# Tuning a nanobody against dihydroneopterin aldolase

The target is 7,8-dihydroneopterin aldolase, a folate biosynthesis enzyme, here from an Actinomycetes bacterium. The site is made mostly of helices and neighbouring loops, where charged side chains lie beside small nonpolar ones and exposed backbone.

Target sequence: MIPPGRREGGPEEGASGEDGMGISGRISITGLRAFAYHGCTPQEKERGQNFLVDLELEYDISAAAREDRLEKAVDYDRLAASVRELVIRERYDLIETLAERIARHVLDATPASWVRVKVRKPEAPLSCEVAEVAVELTLRRHG

The binder is a 113-residue nanobody with three recognition loops, CDR1 to CDR3. Its numbering runs sequentially along the chain instead of following an antibody scheme.

Starting nanobody: DVQLQASGGGSVQAGGSLRLSCVASQNVSSFLSMGWYRQVPGSQRERVALIYNSVLNYAGSVEGRFTISRDNAKNSIYLQMNNLKPEDSAVYYCRAIILQSYWGQGTQVTVSS

Every structure and outcome here reflects a computational prediction of the interface, not a laboratory measurement.

At the start, CDR1 lies against target Arg78 and Ala109, CDR2 meets target Asp75, Thr110 and Pro111, and CDR3 reaches target Glu85, Arg89 and Asp108. Each trial is compared with the parent sequence, meaning the best design up to that point. All mutations are in the binder.

## 1. Y52D/R95Y

If Y52D/R95Y is introduced, predicted binding is greatly impaired. In the parent, CDR2's Tyr52 rests against target Tyr59, Asp75, Thr110 and Pro111, while CDR3's Arg95 forms a salt bridge with target Asp108.

The variant cannot be placed reliably on the target. It gives up both an aromatic ring at 52 and a positive charge at 95, so this trial cannot divide the blame. Neither mutation is kept.

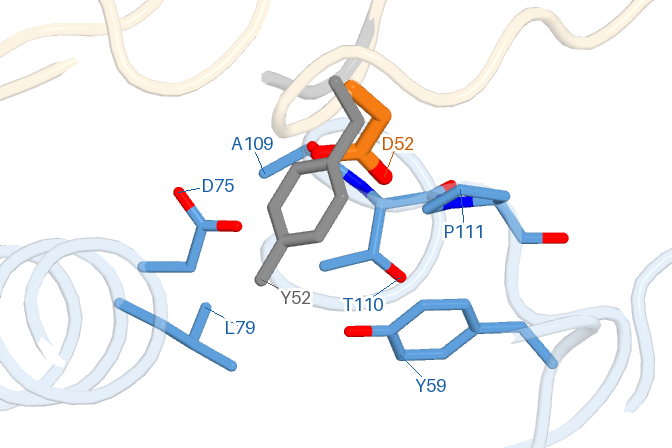
Y52D laid onto the parent's pose near target Tyr59, Asp75 and Pro111, with the old side chain gray, the new one orange and target residues blue. In every panel, a dashed line is a polar contact in that particular model; only those that persist from model to model count as bonds in the text.

## 2. L32R

L32R in the binder is predicted to weaken binding sharply. Leu32, in CDR1, touches target Arg78, Leu79 and Ala109, but with arginine there no dependable binding arrangement emerges. A long, positively charged side chain probably fits badly beside the equally positive target Arg78. Leucine stays.

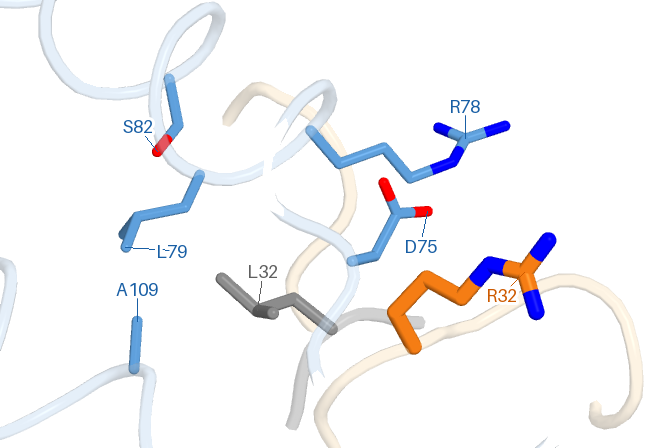
L32R among target residues including Arg78, Leu79 and Ala109.

## 3. S30P

The sequence containing S30P is expected to bind more loosely. CDR1's Ser30 only grazes target Arg78, whereas Pro30 makes a backbone hydrogen bond to it, and the nanobody shifts position.

The added bond does not explain the decline. Proline restricts backbone shape and may hold the loop in a less suitable one. The parent sequence stands.

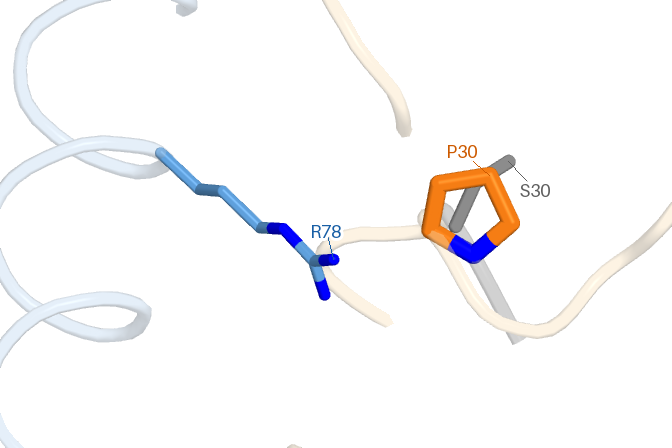
S30P beside target Arg78.

## 4. Q100D

Predicted binding strength for the Q100D variant is higher than for the parent. Gln100, in CDR3, lies against target Arg89 and hydrogen-bonds to it. Aspartate turns this into a salt bridge, and the pairing of opposite charges is a likely source of the gain.

The binder also settles differently. Its Tyr52 gains contact with target Val74 and a hydrogen bond to the backbone of target Asp75, while leaving target Tyr59. Framework Arg47 now leans on target Arg141, and CDR1 gives up some contact with target Arg78 and Leu79. Q100D joins the parent sequence.

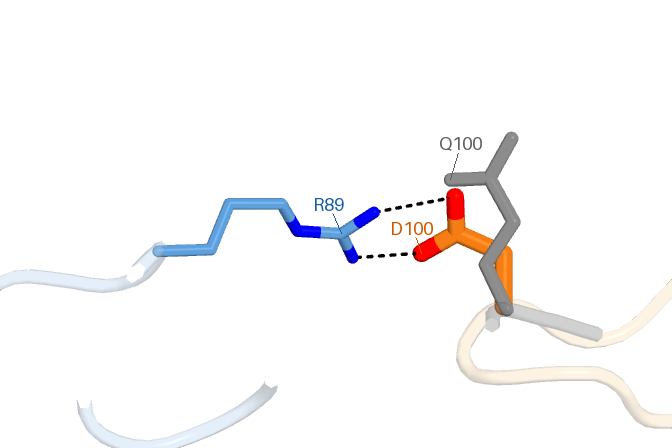
Q100D and target Arg89, with the earlier binder laid onto the new pose.

## 5. Y52I

Following Y52I, modelled binding is greatly reduced. Binder Tyr52 spans target Val74, Asp75 and the stretch from Ala109 to Pro111, and hydrogen-bonds to the Asp75 backbone. With isoleucine, the prediction finds no convincing placement.

Isoleucine is hydrophobic, but it has neither tyrosine's reach nor its hydroxyl, which suggests that nonpolar character alone is not enough. Tyrosine is retained.

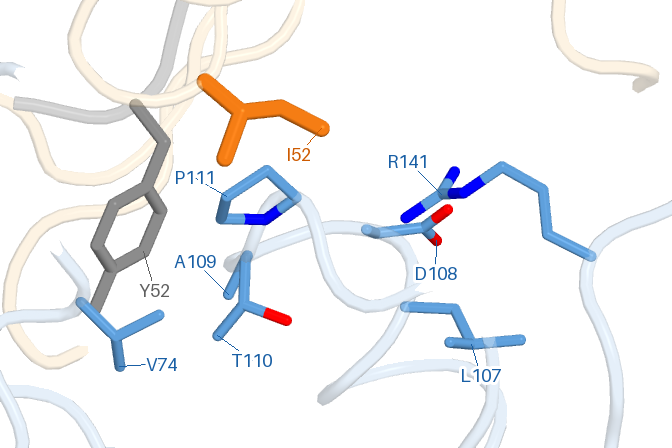
Y52I with target residues including Val74, Ala109, Thr110 and Pro111.

## 6. S29R/L50V

With S29R/L50V introduced, the forecast is weaker binding. In CDR1, position 29 goes from brushing target Arg78 to making a backbone hydrogen bond with it. In CDR2, Leu50 sits against target Thr110 and Pro111, while the shorter Val50 keeps no consistent contact.

Other hydrogen bonds change too: binder Phe31 loses its bond to target Arg78, and binder Arg47 its bond to target Leu107. Lost packing at 50 is a plausible cause, though neither mutation is tested alone. Both are dropped.

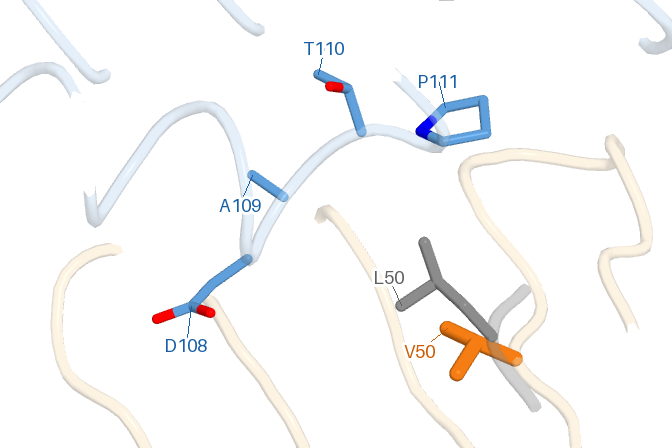
L50V beside target Asp108, Ala109, Thr110 and Pro111.

## 7. Y52L

Placing Y52L in the binder severely weakens computed binding. Leucine still touches target Val74 and Thr110, but loses tyrosine's contacts with target Asp75, Ala109 and Pro111, including the hydrogen bond.

As with isoleucine, an aliphatic side chain is a poor substitute. Position 52 appears to need the broad ring, its hydrogen bonding or both. The parent is unchanged.

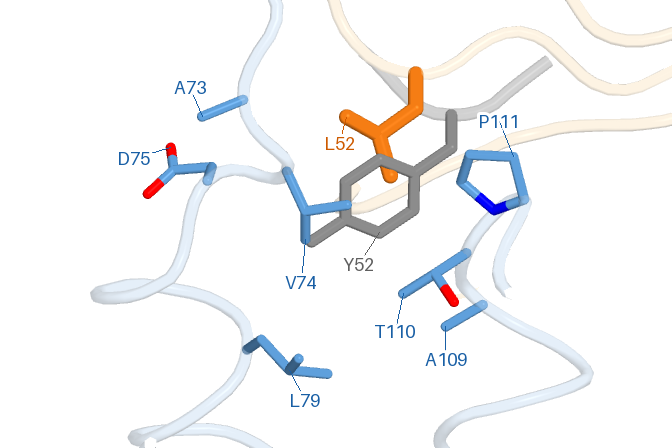
Y52L amid target residues including Val74, Asp75, Thr110 and Pro111.

## 8. I97A

The sequence carrying I97A is predicted to bind far more loosely. CDR3's Ile97 nestles against target Asp108 and Ala109, whereas alanine hardly reaches Ala109. Binder Arg95 also trades its salt bridge with target Asp108 for a hydrogen bond to that residue's backbone.

Isoleucine's bulk may therefore both fill space and support the neighbouring charge pair. Ile97 stays.

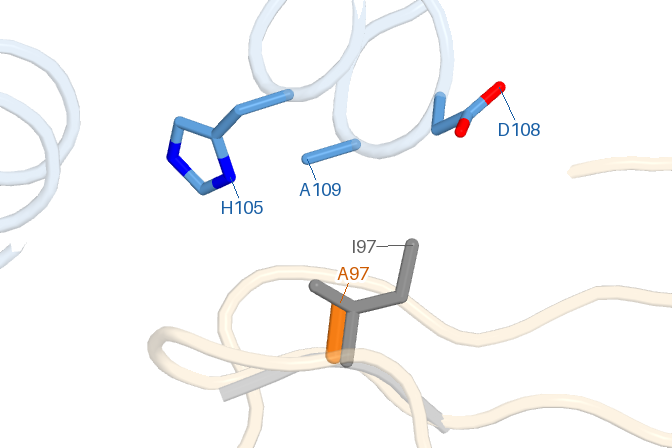
I97A near target His105, Asp108 and Ala109.

## 9. V55T

Computed binding strength for the V55T variant is lower than for the parent. Val55, in CDR2, contacts target Lys72, Ala73 and Pro111, and threonine keeps only Pro111.

The two side chains have similar shapes, but threonine has a hydroxyl in place of a methyl group. This patch seems to prefer the nonpolar surface, and the mutation is set aside.

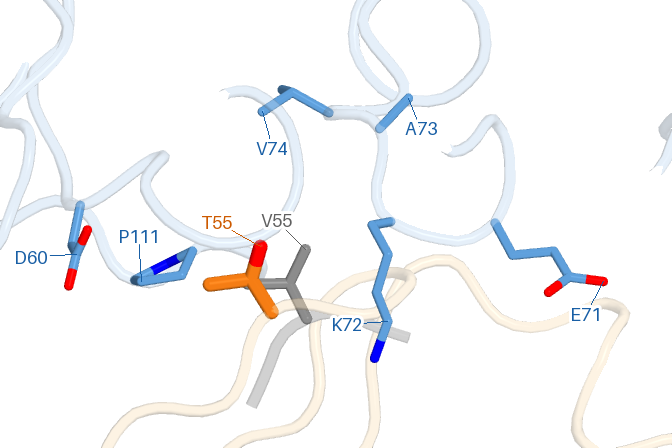
V55T with target residues including Lys72, Ala73 and Pro111.

## 10. N57D

After N57D, binding is expected to be reduced. Both asparagine and aspartate at this CDR2 position rest on target Pro111, so the direct contact offers no explanation.

Nearby, binder Tyr52 loses touch with target Val74 and Ala109. The new charge may disturb how the loop sits, or be costly to shield from water. Asn57 remains.

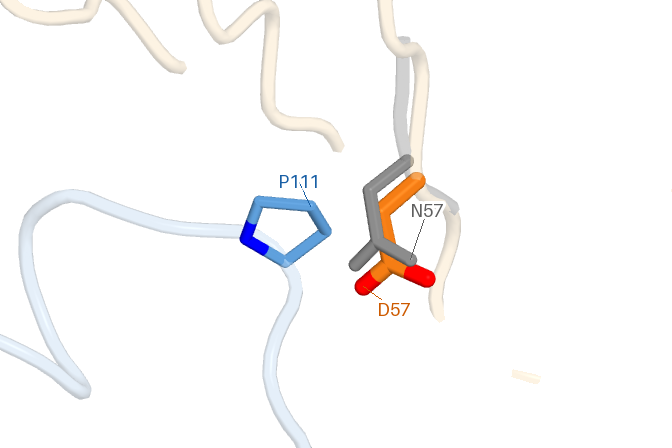
N57D next to target Pro111.

## 11. I98S

If I98S is introduced, the prediction is improved binding. CDR3's Ile98 makes only glancing contact with target Ser82 and His105, and serine merely skims His105. Binder Tyr52 also loses its contact with target Ala109.

These contacts do not account for the gain. Possibly a small polar residue is better suited to a position that the target leaves largely uncovered. I98S is carried forward alongside Q100D.

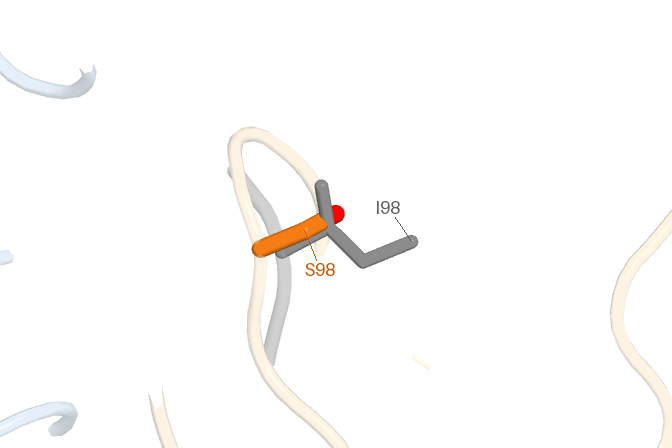
I98S, with no target residue close enough to be drawn.

## 12. R95P

R95P in the binder is modelled as weakening binding drastically. The salt bridge from binder Arg95 to target Asp108 disappears, and proline makes no lasting contact in its place.

This fits an important role for the charge pair, although proline could also distort the base of CDR3. The parent keeps its arginine.

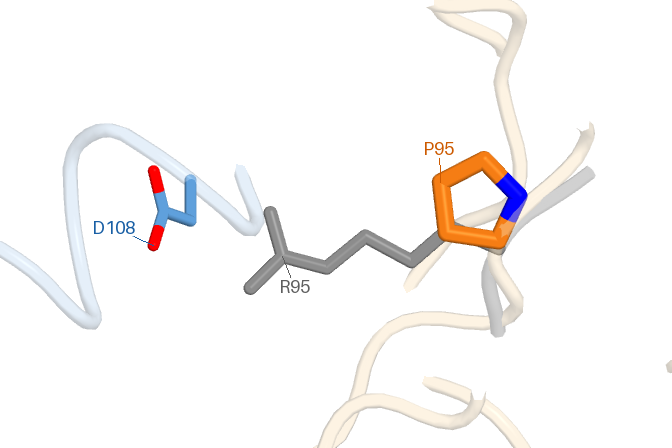
R95P and target Asp108.

## 13. S33M

The sequence with S33M is predicted to hold the target less tightly. CDR1's Ser33 touches target Ala109 and hydrogen-bonds to its backbone. Methionine preserves the contact but loses the bond, and binder Leu50 comes away from target Thr110.

A small side chain with a hydroxyl probably suits this exposed backbone better than a long nonpolar one. Serine is kept.

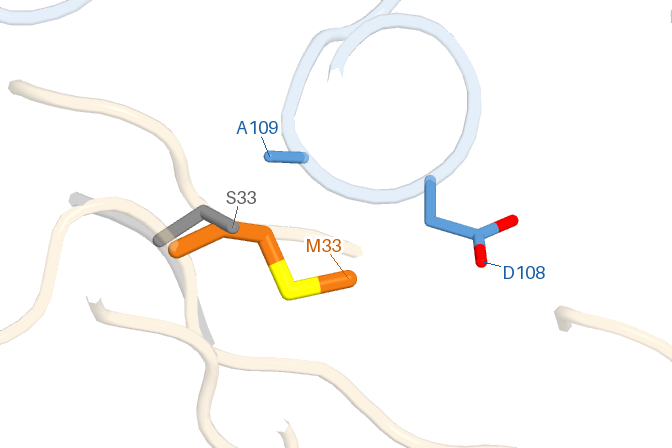
S33M beside target Asp108 and Ala109.

## 14. V55I/L99V

Modelled binding strength for the V55I/L99V variant exceeds the parent's. In CDR2, Ile55 meets the same target residues as valine did (Lys72, Ala73 and Pro111) with a little more nonpolar bulk. In CDR3, Val99 retains leucine's contacts with target Glu85, Leu86 and Arg89, adds target Ser82, and makes a backbone hydrogen bond to target Arg101.

The shorter side chain may let CDR3 approach more closely, but the gain cannot be assigned to either mutation alone. Both enter the parent sequence.

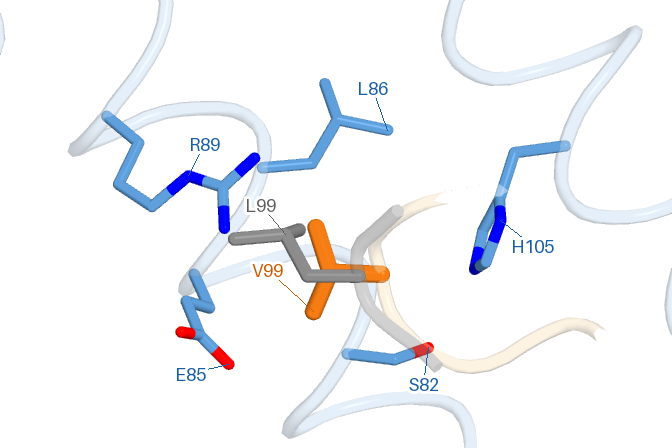
L99V with target Ser82, Glu85, Leu86, Arg89 and His105.

## 15. F31D/L32T

Following F31D/L32T, predicted binding is essentially unaltered. In CDR1, Asp31 keeps phenylalanine's backbone hydrogen bond to target Arg78 and adds packing against it, while Thr32 largely loses leucine's contact with that arginine. Binder Ser33 gains a hydrogen bond to it as well.

Gains and losses may cancel, and a bond made through the backbone can survive a very different side chain. The pair is not adopted.

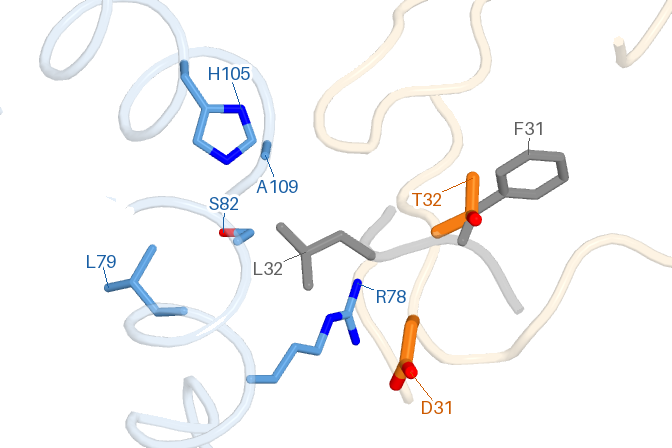
F31D/L32T near target residues including Arg78, Leu79 and Ala109.

## 16. L32V

If L32V is introduced, little change in binding is expected. Binder Leu32 leans on target Arg78, whereas valine only brushes target Ala109. Binder Ser30 also loses its backbone hydrogen bond to target Arg78.

Leucine's packing thus looks dispensable, which suggests that the trouble with L32R comes from added charge or size. The parent sequence stays as it is.

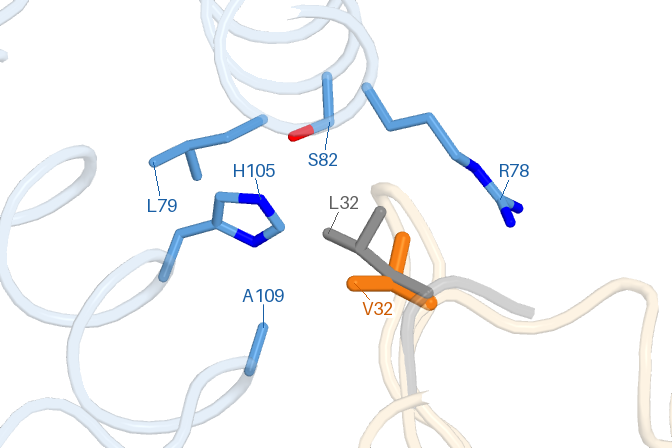
L32V with target residues including Arg78, Leu79 and Ala109.

## 17. V99Q

V99Q in the binder weakens predicted binding. Val99 fits against target Ser82, Glu85, Leu86 and Arg89, with its backbone bonded to target Arg101. Glutamine holds on to Glu85 alone.

Despite the surrounding charges, this spot appears to favor a nonpolar side chain, perhaps because target Leu86 and the carbon stems of its neighbours provide a hydrophobic surface. Valine stays.

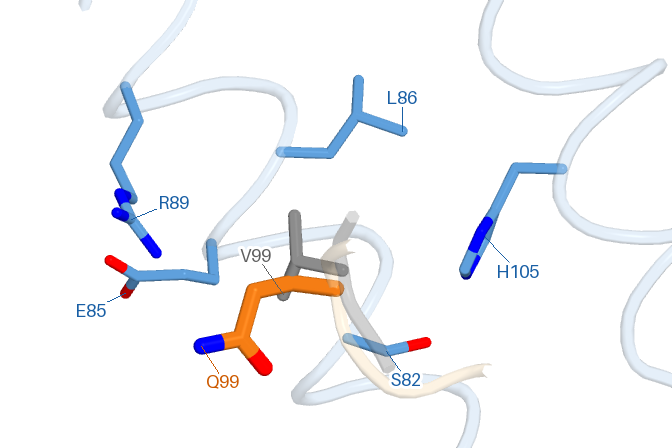
V99Q with target Ser82, Glu85, Leu86, Arg89 and His105.

## The resulting design

The best design overall comes from trial 14 and carries V55I/I98S/L99V/Q100D. It is predicted to bind far better than the starting nanobody, and its interface is modelled with confidence.

Final sequence: DVQLQASGGGSVQAGGSLRLSCVASQNVSSFLSMGWYRQVPGSQRERVALIYNSILNYAGSVEGRFTISRDNAKNSIYLQMNNLKPEDSAVYYCRAISVDSYWGQGTQVTVSS

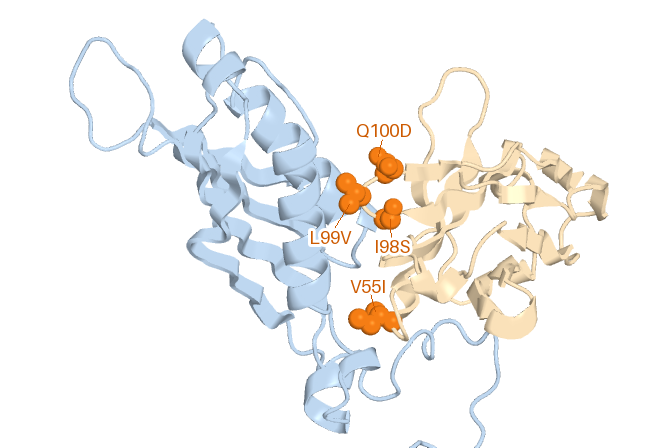
The whole final complex, with the target pale blue, the binder pale orange and the side chains that differ from the start as orange spheres.

## What this target wants from a binder

The predictions favor an interface built around binder Tyr52, Arg95 and Ile97. Tyrosine links the target's Val74 and Asp75 to its Ala109 to Pro111 stretch, arginine pairs with target Asp108, and isoleucine supplies nonpolar bulk beside that pair. Every replacement tried at these positions brings a large predicted loss.

Around this core, they favor an acidic residue at binder position 100, facing target Arg89, and a small hydrogen-bonding serine at 33. Branched nonpolar side chains suit binder positions 55 and 99, and serine is preferred to isoleucine at the lightly engaged position 98. Binder Leu50 is probably worth preserving, though that evidence comes from a double mutation.

Binder positions 31 and 32 tolerate some change, but the predictions argue strongly against arginine at 32, next to target Arg78. They also disfavor proline at binder position 30 or 95, methionine at 33, aspartate at 57, and the polar replacements tried at 55 and 99.